The target was V-type ATP synthase subunit F from unclassified Bacillota.

Target sequence: MHKIAVIGDEDSILGFRALGVSVFPVRSGKEAETALRSAARQGYAVIYITEGYAGEIIDAITEYGRKPLPVVLTIPDFRGNRGAAMEKIRRTVEKALGADILFGKEGNA

Starting minibinder sequence: SRFDLVYKIHDEMIDETDDLLVKVGLNSLKVLAYLQQFVELKNAGKLTEEDRKELYSQMLKTMAKMYIELKQAGISSDSVDKQKAYVDSVVNN

In silico complex, binder last:
């Protein structure tokens, strides 16, 4: 059962796996749109996209806003004041659950 | 509304885990979902005072759960303090 997906830069989103959500790492707006449509086809009900990529693909997001599912939501980018709170929460959960060790994606090597 | 489904899904996932820090993370995402609903209504010119009060109340209640969960886990509440500051900056803008 696919409930929640998160789309964004790998470094920003990988720790969300510890929450039981699916992560879709992307490196461009074009990749973000492809990931959005793929997650929708896979049946995710809620799809989070980081703010920077969401801004690049507003037309695609708007198309989904006309449907009951999936619900596409924006989360702050993890830079600056807008993202700092969410980044700290993500890292607190990630470190306490050992997600850095399990996933090896935060550059702690 | 579409957001009612969003909240229900987050609540189901929160109820399915016994891990306090997983609950904190999922509740943090739920706060962002409430904030997104607030912003969408505001930008559409459809944010009533009743909706504003209700959505802000739900954000506060959700963050209160996160405070309790962190306290029970023996983890500082710094992250929730920062999220509350972010929420207040958006709601009071």
């Amino acid at each position: 059962m696919h409930k929640i997906a998160v789309i964004g830069d790998e470094d920003s989103i990988l720790g969300f796996r510890a929450l039981g959500v699916s992560v879709f790492p992307v490196r461009s707006g074009k990749e973000a749109e492809t990931a959005l449509r793929s997650a929708a086809r896979q049946g995710y009900a809620v799809i989070y996209i980081t703010e920077g990529y969401a801004g690049e693909i507003i037309d695609a997001i708007t198309e989904y806003g006309r449907k009951p599912l999936p619900v596409v939501l924006t989360i702050p980018d993890f830079r600056g004041n807008r993202g700092a709170a969410m980044e700290k929460i993500r890292r607190t959960v990630e470190k306490a659950l050992g997600a850095d060790i399990l996933f090896g994606k935060e550059g702690n090597a | 509304s579409r957001f009612d489904l969003v909240y229900k899904i987050h609540d189901e996932m929160i109820d399915e885990t016994d891990d306090l820090l997983v609950k904190v993370g999922l509740n943090s995402l739920k706060v962002l979902a409430y904030l997104q609903q607030f912003v969408e209504l505001k930008n559409a010119g459809k944010l009533t005072e009743e909706d504003r009060k209700e959505l802000y109340s739900q954000m506060l209640k959700t963050m209160a759960k996160m405070y309790i969960e962190l306290k029970q886990a023996g983890i500082s509440s710094d992250s929730v303090d920062k999220q509350k500051a972010y929420v207040d900056s958006v709601v009071n803008n």

All structures and binding changes described here were predicted by computation, not observed in experiments.

## Variant 1

Predicted binding to the target was reduced after the binder substitutions S28I and S79F. Both serines had rested against target I89, and S79 also against target K88. I28 only grazed target L102, while F79 met target T92 and V93, suggesting that the larger side chains did not fit where the serines had sat.

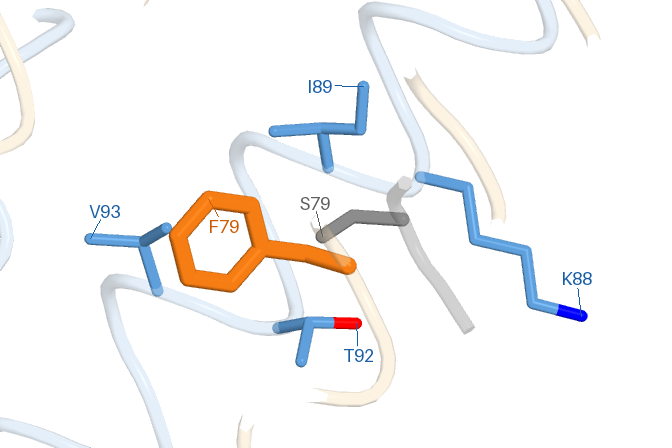
Binder S79F, with the old side chain gray, the new one orange, and target K88, I89, T92 and V93 blue. In every panel, a dashed line is a polar contact in that particular model; the text follows the consensus of the predictions, so the two can differ.

## Variant 2

The E16D and Y86F variant was expected to bind far less tightly than the starting design. It had no reliable placement on the target. Binder E16 had formed a salt bridge with target K3, and binder Y86 had lain against target P76 and R82. The shorter acid or the missing hydroxyl may have been responsible.

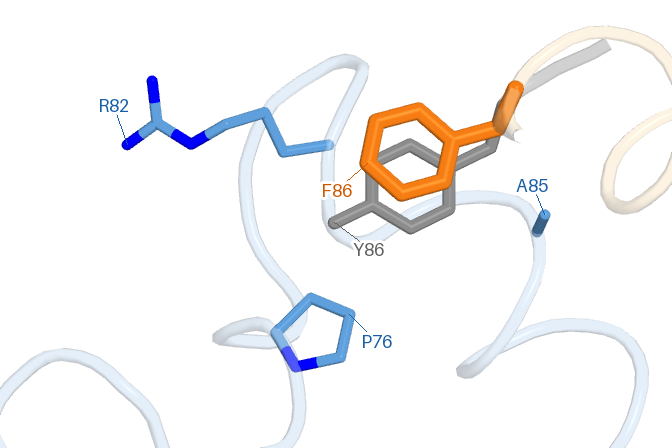
Binder Y86F laid onto the earlier pose, with target P76, R82 and A85.

## Variant 3

Once R2E and E12D were introduced, the modelled interaction weakened sharply. Binder position 2 still touched target V71 despite its reversed charge, but D12 lost the salt bridge to target K3. Aspartate, one carbon shorter than glutamate, perhaps lacked the reach.

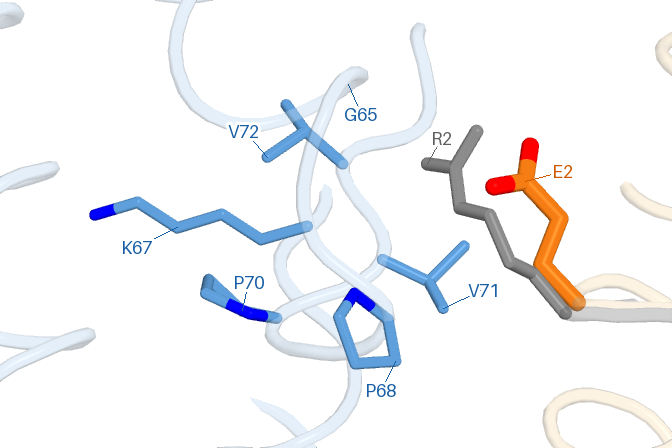
Binder R2E near target K67, P68, P70 and V71.

## Variant 4

Against the target, the R2M and H10T variant was predicted to perform far worse than the starting design. No dependable complex emerged. Binder R2 had touched target V71, while binder H10 had contacted target I4 and hydrogen-bonded to target Y48. Threonine was plausibly too short to replace the histidine ring.

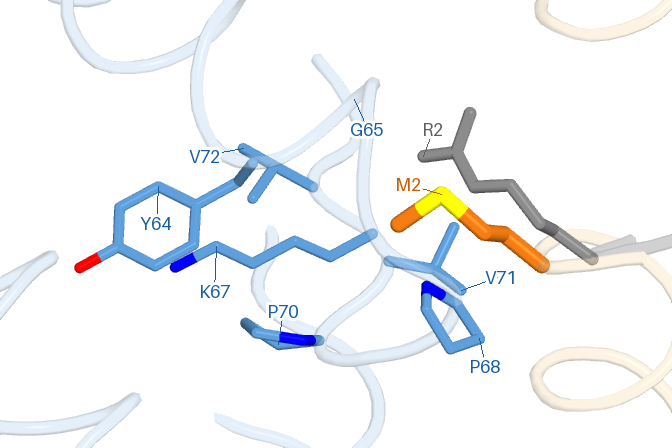
Binder R2M laid onto the earlier pose, with target Y64, P70 and V71.

## Variant 5

Computed binding after G25H and K30F fell steeply. Binder H25 settled against target L19, which glycine had only brushed, while F30 lost lysine's faint contact with target Y48. The binder shifted, and its I9, M13 and E16 all lost contact with target K3, possibly because the added bulk displaced it.

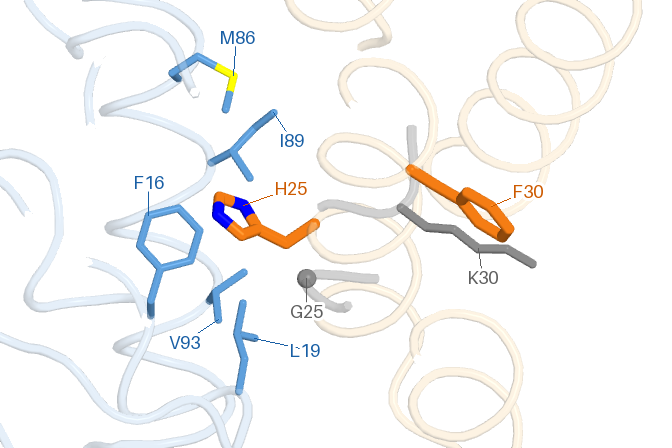
Binder G25H and K30F with target F16, L19, M86, I89 and V93.

## Variant 6

The M13L and Q36N variant was predicted to bind more tightly than the starting design, and became the best design so far. Binder L13 kept methionine's contact with target I4, though not with K3 or G20. Binder N36 stayed against target L73 and added a hydrogen bond to the backbone of target T74. The shorter amide may have been better placed for that bond, although neither substitution was tested alone. Both were carried forward.

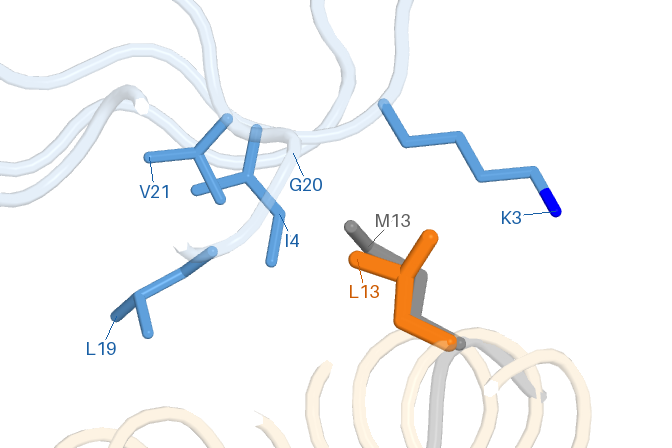
Binder M13L with target K3, I4, L19, G20 and V21.

## Variant 7

With R2L and V6P introduced, the predicted interaction weakened greatly. The binder could not be placed with confidence. Its R2 and V6 had both touched target V71, and its V6 also target V46. Proline lacks a backbone amide hydrogen and may have disrupted the first helix.

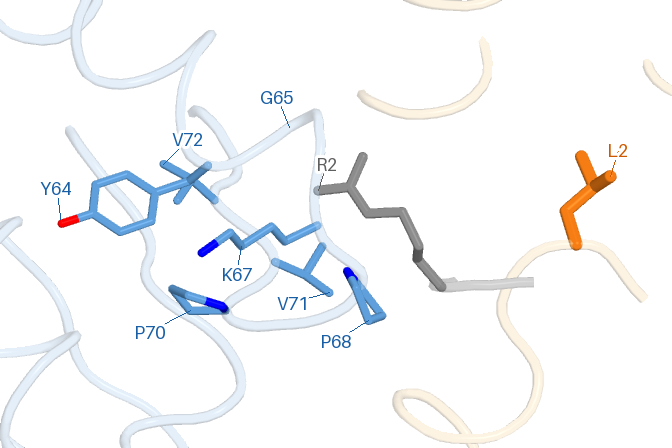
Binder R2L laid onto the earlier pose, with target Y64, P70 and V71.

## Variant 8

The V22D and L32Y variant performed better in the predictions than the best design so far, and both substitutions were kept. Binder position 22 moved from target L19 to A18, while Y32 retained leucine's contacts with target I75 and P76 but lost M86.

The whole binder shifted: its L13 reached target G20, its L26 exchanged target L19 for V21, and its Y86 gained a hydrogen bond to target E51. The benefit may have come from this new seating, rather than from either side chain's own contacts.

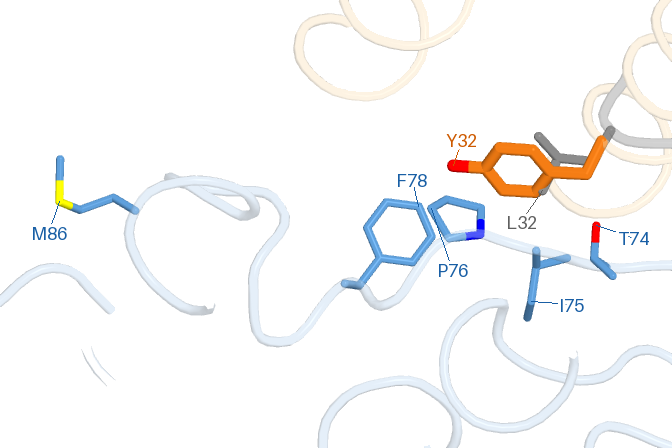
Binder L32Y with target T74, I75, P76, F78 and M86.

## Variant 9

Predicted binding after D22A and L29Y was greatly reduced, and the placement was uncertain. Binder D22 had touched target A18. Binder L29 had nestled against target V6, F16 and Y48, with its backbone hydrogen-bonded to that Y48. A larger, more polar tyrosine may have suited this hydrophobic patch poorly.

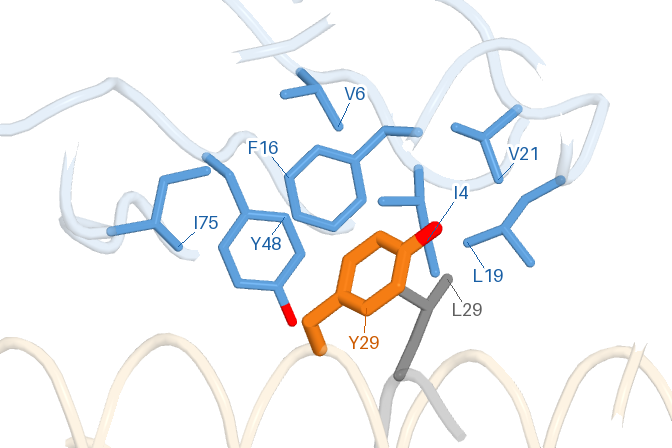
Binder L29Y with target V6, F16 and Y48.

## Variant 10

The L13A and D22T variant was expected to bind much less tightly than the best design so far. Its contacts could not be assigned reliably. Alanine probably could not cover target K3, I4 and G20 as leucine had, while threonine removed the binder's charge beside target A18.

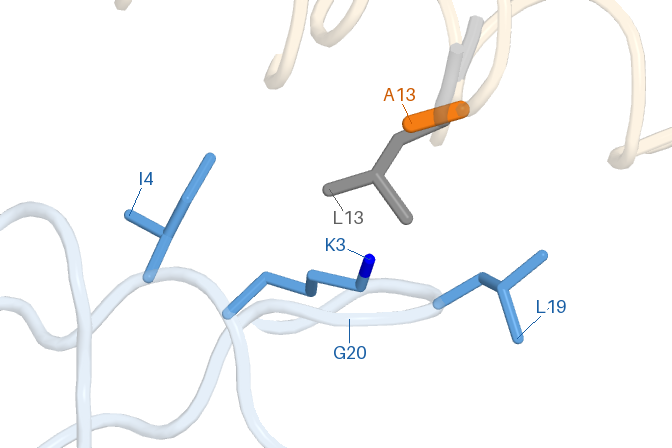
Binder L13A laid onto the earlier pose, with target K3, I4, L19 and G20.

## Variant 11

Once L13F and L29I were introduced, the computed interaction weakened markedly. Binder F13 kept target K3 and I4 but lost G20. Binder I29 lost target V6 and the backbone hydrogen bond to target Y48. The binder's D22 and L26 slid back onto target L19, suggesting that the altered shapes disturbed its seating.

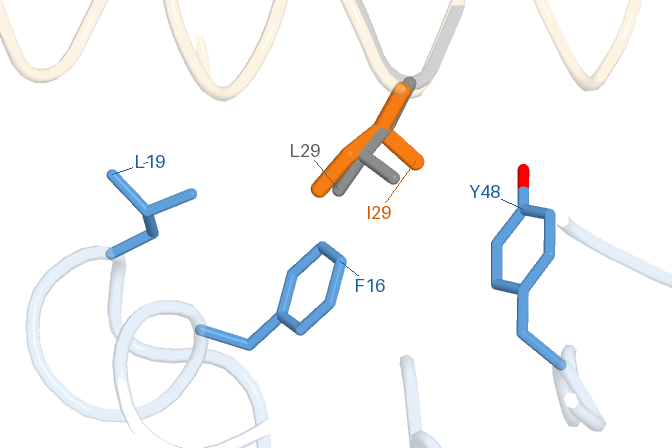
Binder L29I, with the old binder laid onto the new pose beside target F16, L19 and Y48.

## Variant 12

The L29K and A33L variant was predicted to perform far worse than the best design so far. No convincing pose was found. Lysine would have put a charge in leucine's hydrophobic site, and binder L33 may have crowded target Y48 and L73, which alanine had only skimmed.

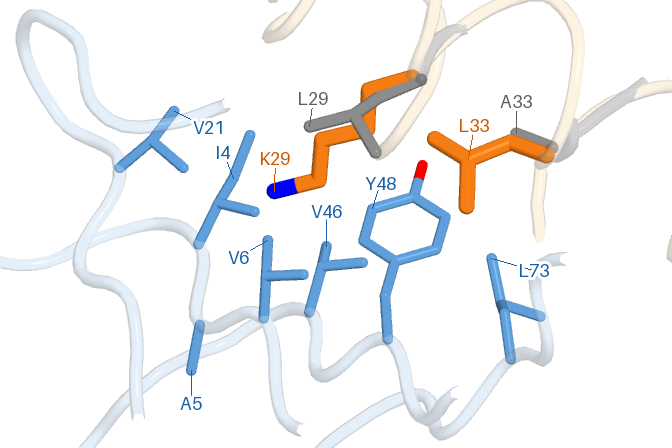
Binder L29K and A33L laid onto the earlier pose, with target V6, Y48 and L73.

## Variant 13

Modelled binding after the binder substitutions V6I and L29M dropped sharply, leaving no trustworthy pose. The valine had contacted target V46 and V71, and the leucine target V6, F16 and Y48. Both replacements were hydrophobic too, so these contacts offered no clear explanation.

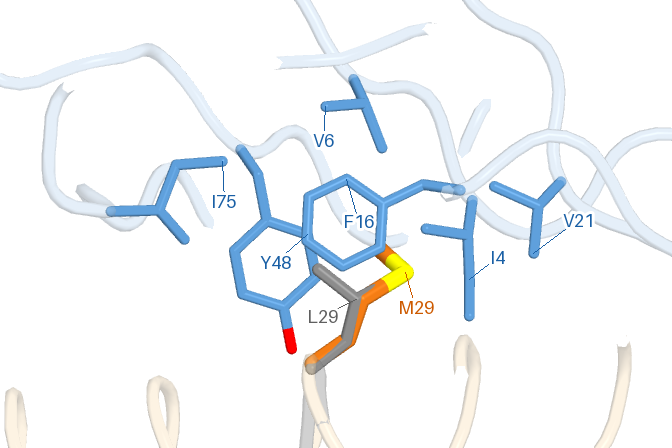
Binder L29M laid onto the earlier pose, with target V6, F16 and Y48.

## Variant 14

The L29I and Y32T variant was predicted to bind far less tightly than the best design so far. Its position remained unresolved. Threonine removed the ring that had lain against target I75 and P76, and both new side chains branched close to the backbone, which may have strained the second helix.

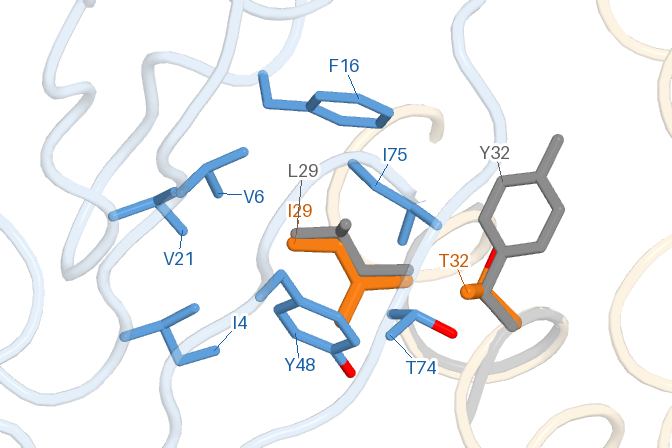
Binder L29I and Y32T laid onto the earlier pose, with target F16, Y48 and I75.

## Variant 15

With L29F and Y32M in place, the predicted interaction weakened greatly. Local contacts did not explain this: both positions kept their partners, and M32 added target M86. However, the binder shifted toward target K88 and I89, separating its L26 from target V21 and breaking its Y86 hydrogen bond to target E51. Those losses may have outweighed the gains.

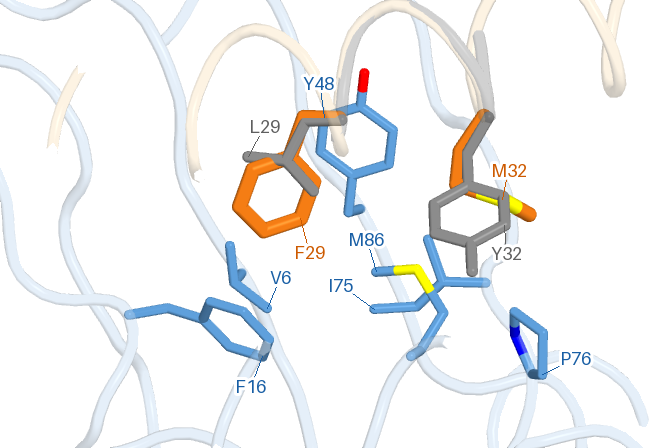
Binder L29F and Y32M, with the old binder laid onto the new pose beside target F16, Y48, P76 and M86.

## Variant 16

The L26I and L29A variant fared much worse in the predictions than the best design so far. It lacked a credible pose. Alanine probably left a gap beside target F16 and Y48, while isoleucine may have fitted target V21 less well than leucine.

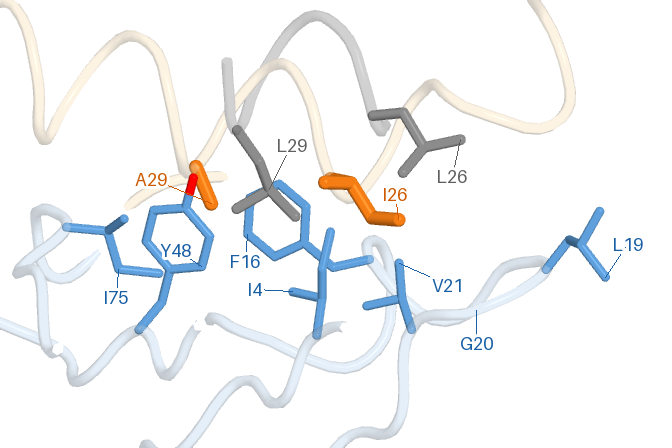
Binder L26I and L29A laid onto the earlier pose, with target F16, V21 and Y48.

## Variant 17

Expected binding after E12V and L29E was far weaker, with no well-defined complex. Binder E12 had only grazed target K3 in the best design so far, so the likelier cost was a carboxylate in leucine's hydrophobic site, although the pairing left this unproven.

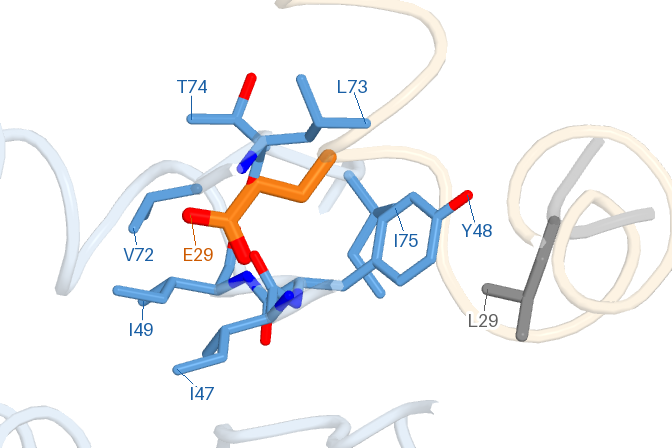
Binder L29E laid onto the earlier pose, with target Y48, L73 and I75.

## Variant 18

The L13H and S28F variant was predicted to bind much less tightly than the best design so far. It could not be positioned reliably. Histidine brought polarity where leucine had covered target I4, and phenylalanine added bulk where serine had lightly touched target F16. Either could have interfered.

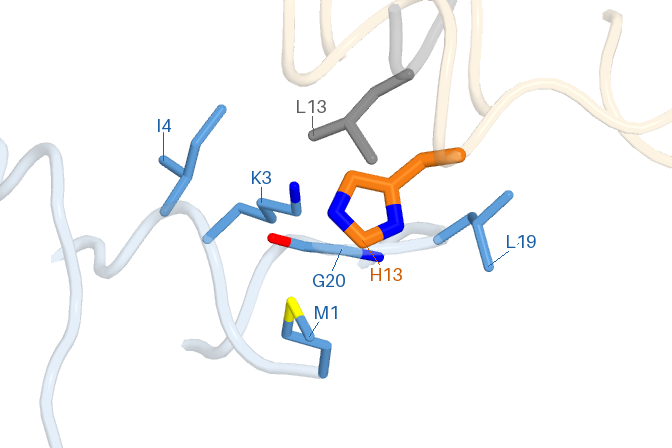
Binder L13H laid onto the earlier pose, with target K3, I4 and G20.

## Variant 19

Once L5P and E16S were introduced, the modelled interaction persisted at about the same strength, and neither was kept. Binder P5 lost leucine's contact with target L69, S16 loosened glutamate's contact with target L19, and binder R2 left target V71. These contacts therefore seemed to contribute little.

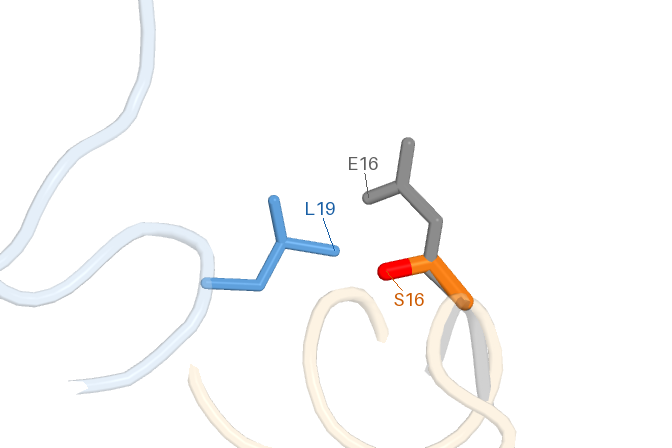
Binder E16S, with the old binder laid onto the new pose beside target L19.

## What the predictions favored

The best design overall was variant 8, carrying M13L, V22D, L32Y and Q36N. It was predicted to bind far better than the starting design, with a confidently modelled interface.

Final sequence: SRFDLVYKIHDELIDETDDLLDKVGLNSLKVYAYLNQFVELKNAGKLTEEDRKELYSQMLKTMAKMYIELKQAGISSDSVDKQKAYVDSVVNN

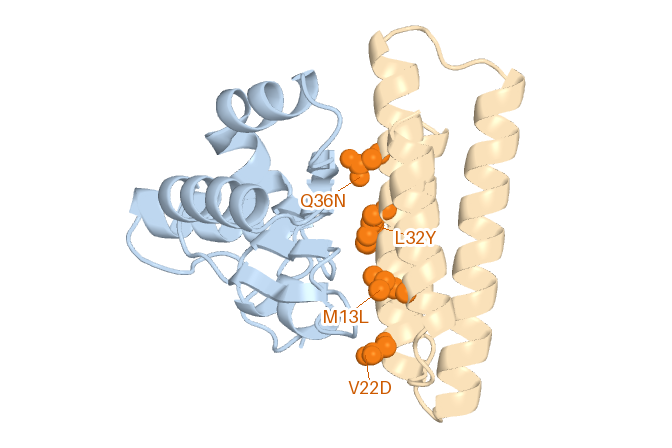
The final complex, with the target pale blue, the binder pale orange, and side chains that differ from the start as orange spheres.

The predictions favored a closely fitted hydrophobic center, with binder L29 against target V6, F16 and Y48, binder L13 against target I4, and binder L26 against target V21. Along the first helix, binder F3, V6 and I9 extended this surface over target L73, V46, V71 and I4. Every replacement of L29 fared far worse, although each came with a second substitution.

Around that center, the favored polar groups were binder H10 bonding to target Y48, binder N36 to the target T74 backbone, and binder Y86 to target E51. An aromatic Y32 against target I75 and P76 was favored together with an acidic D22 beside target A18.

Binder positions 5 and 16 appeared more forgiving, at least toward proline and serine. The predictions argued against charge or altered shape at binder position 29, proline at 6, replacing the rings at 10 and 32 with threonine, and extra bulk at 25, 28 or 33, with the caution that all these lessons came from paired substitutions.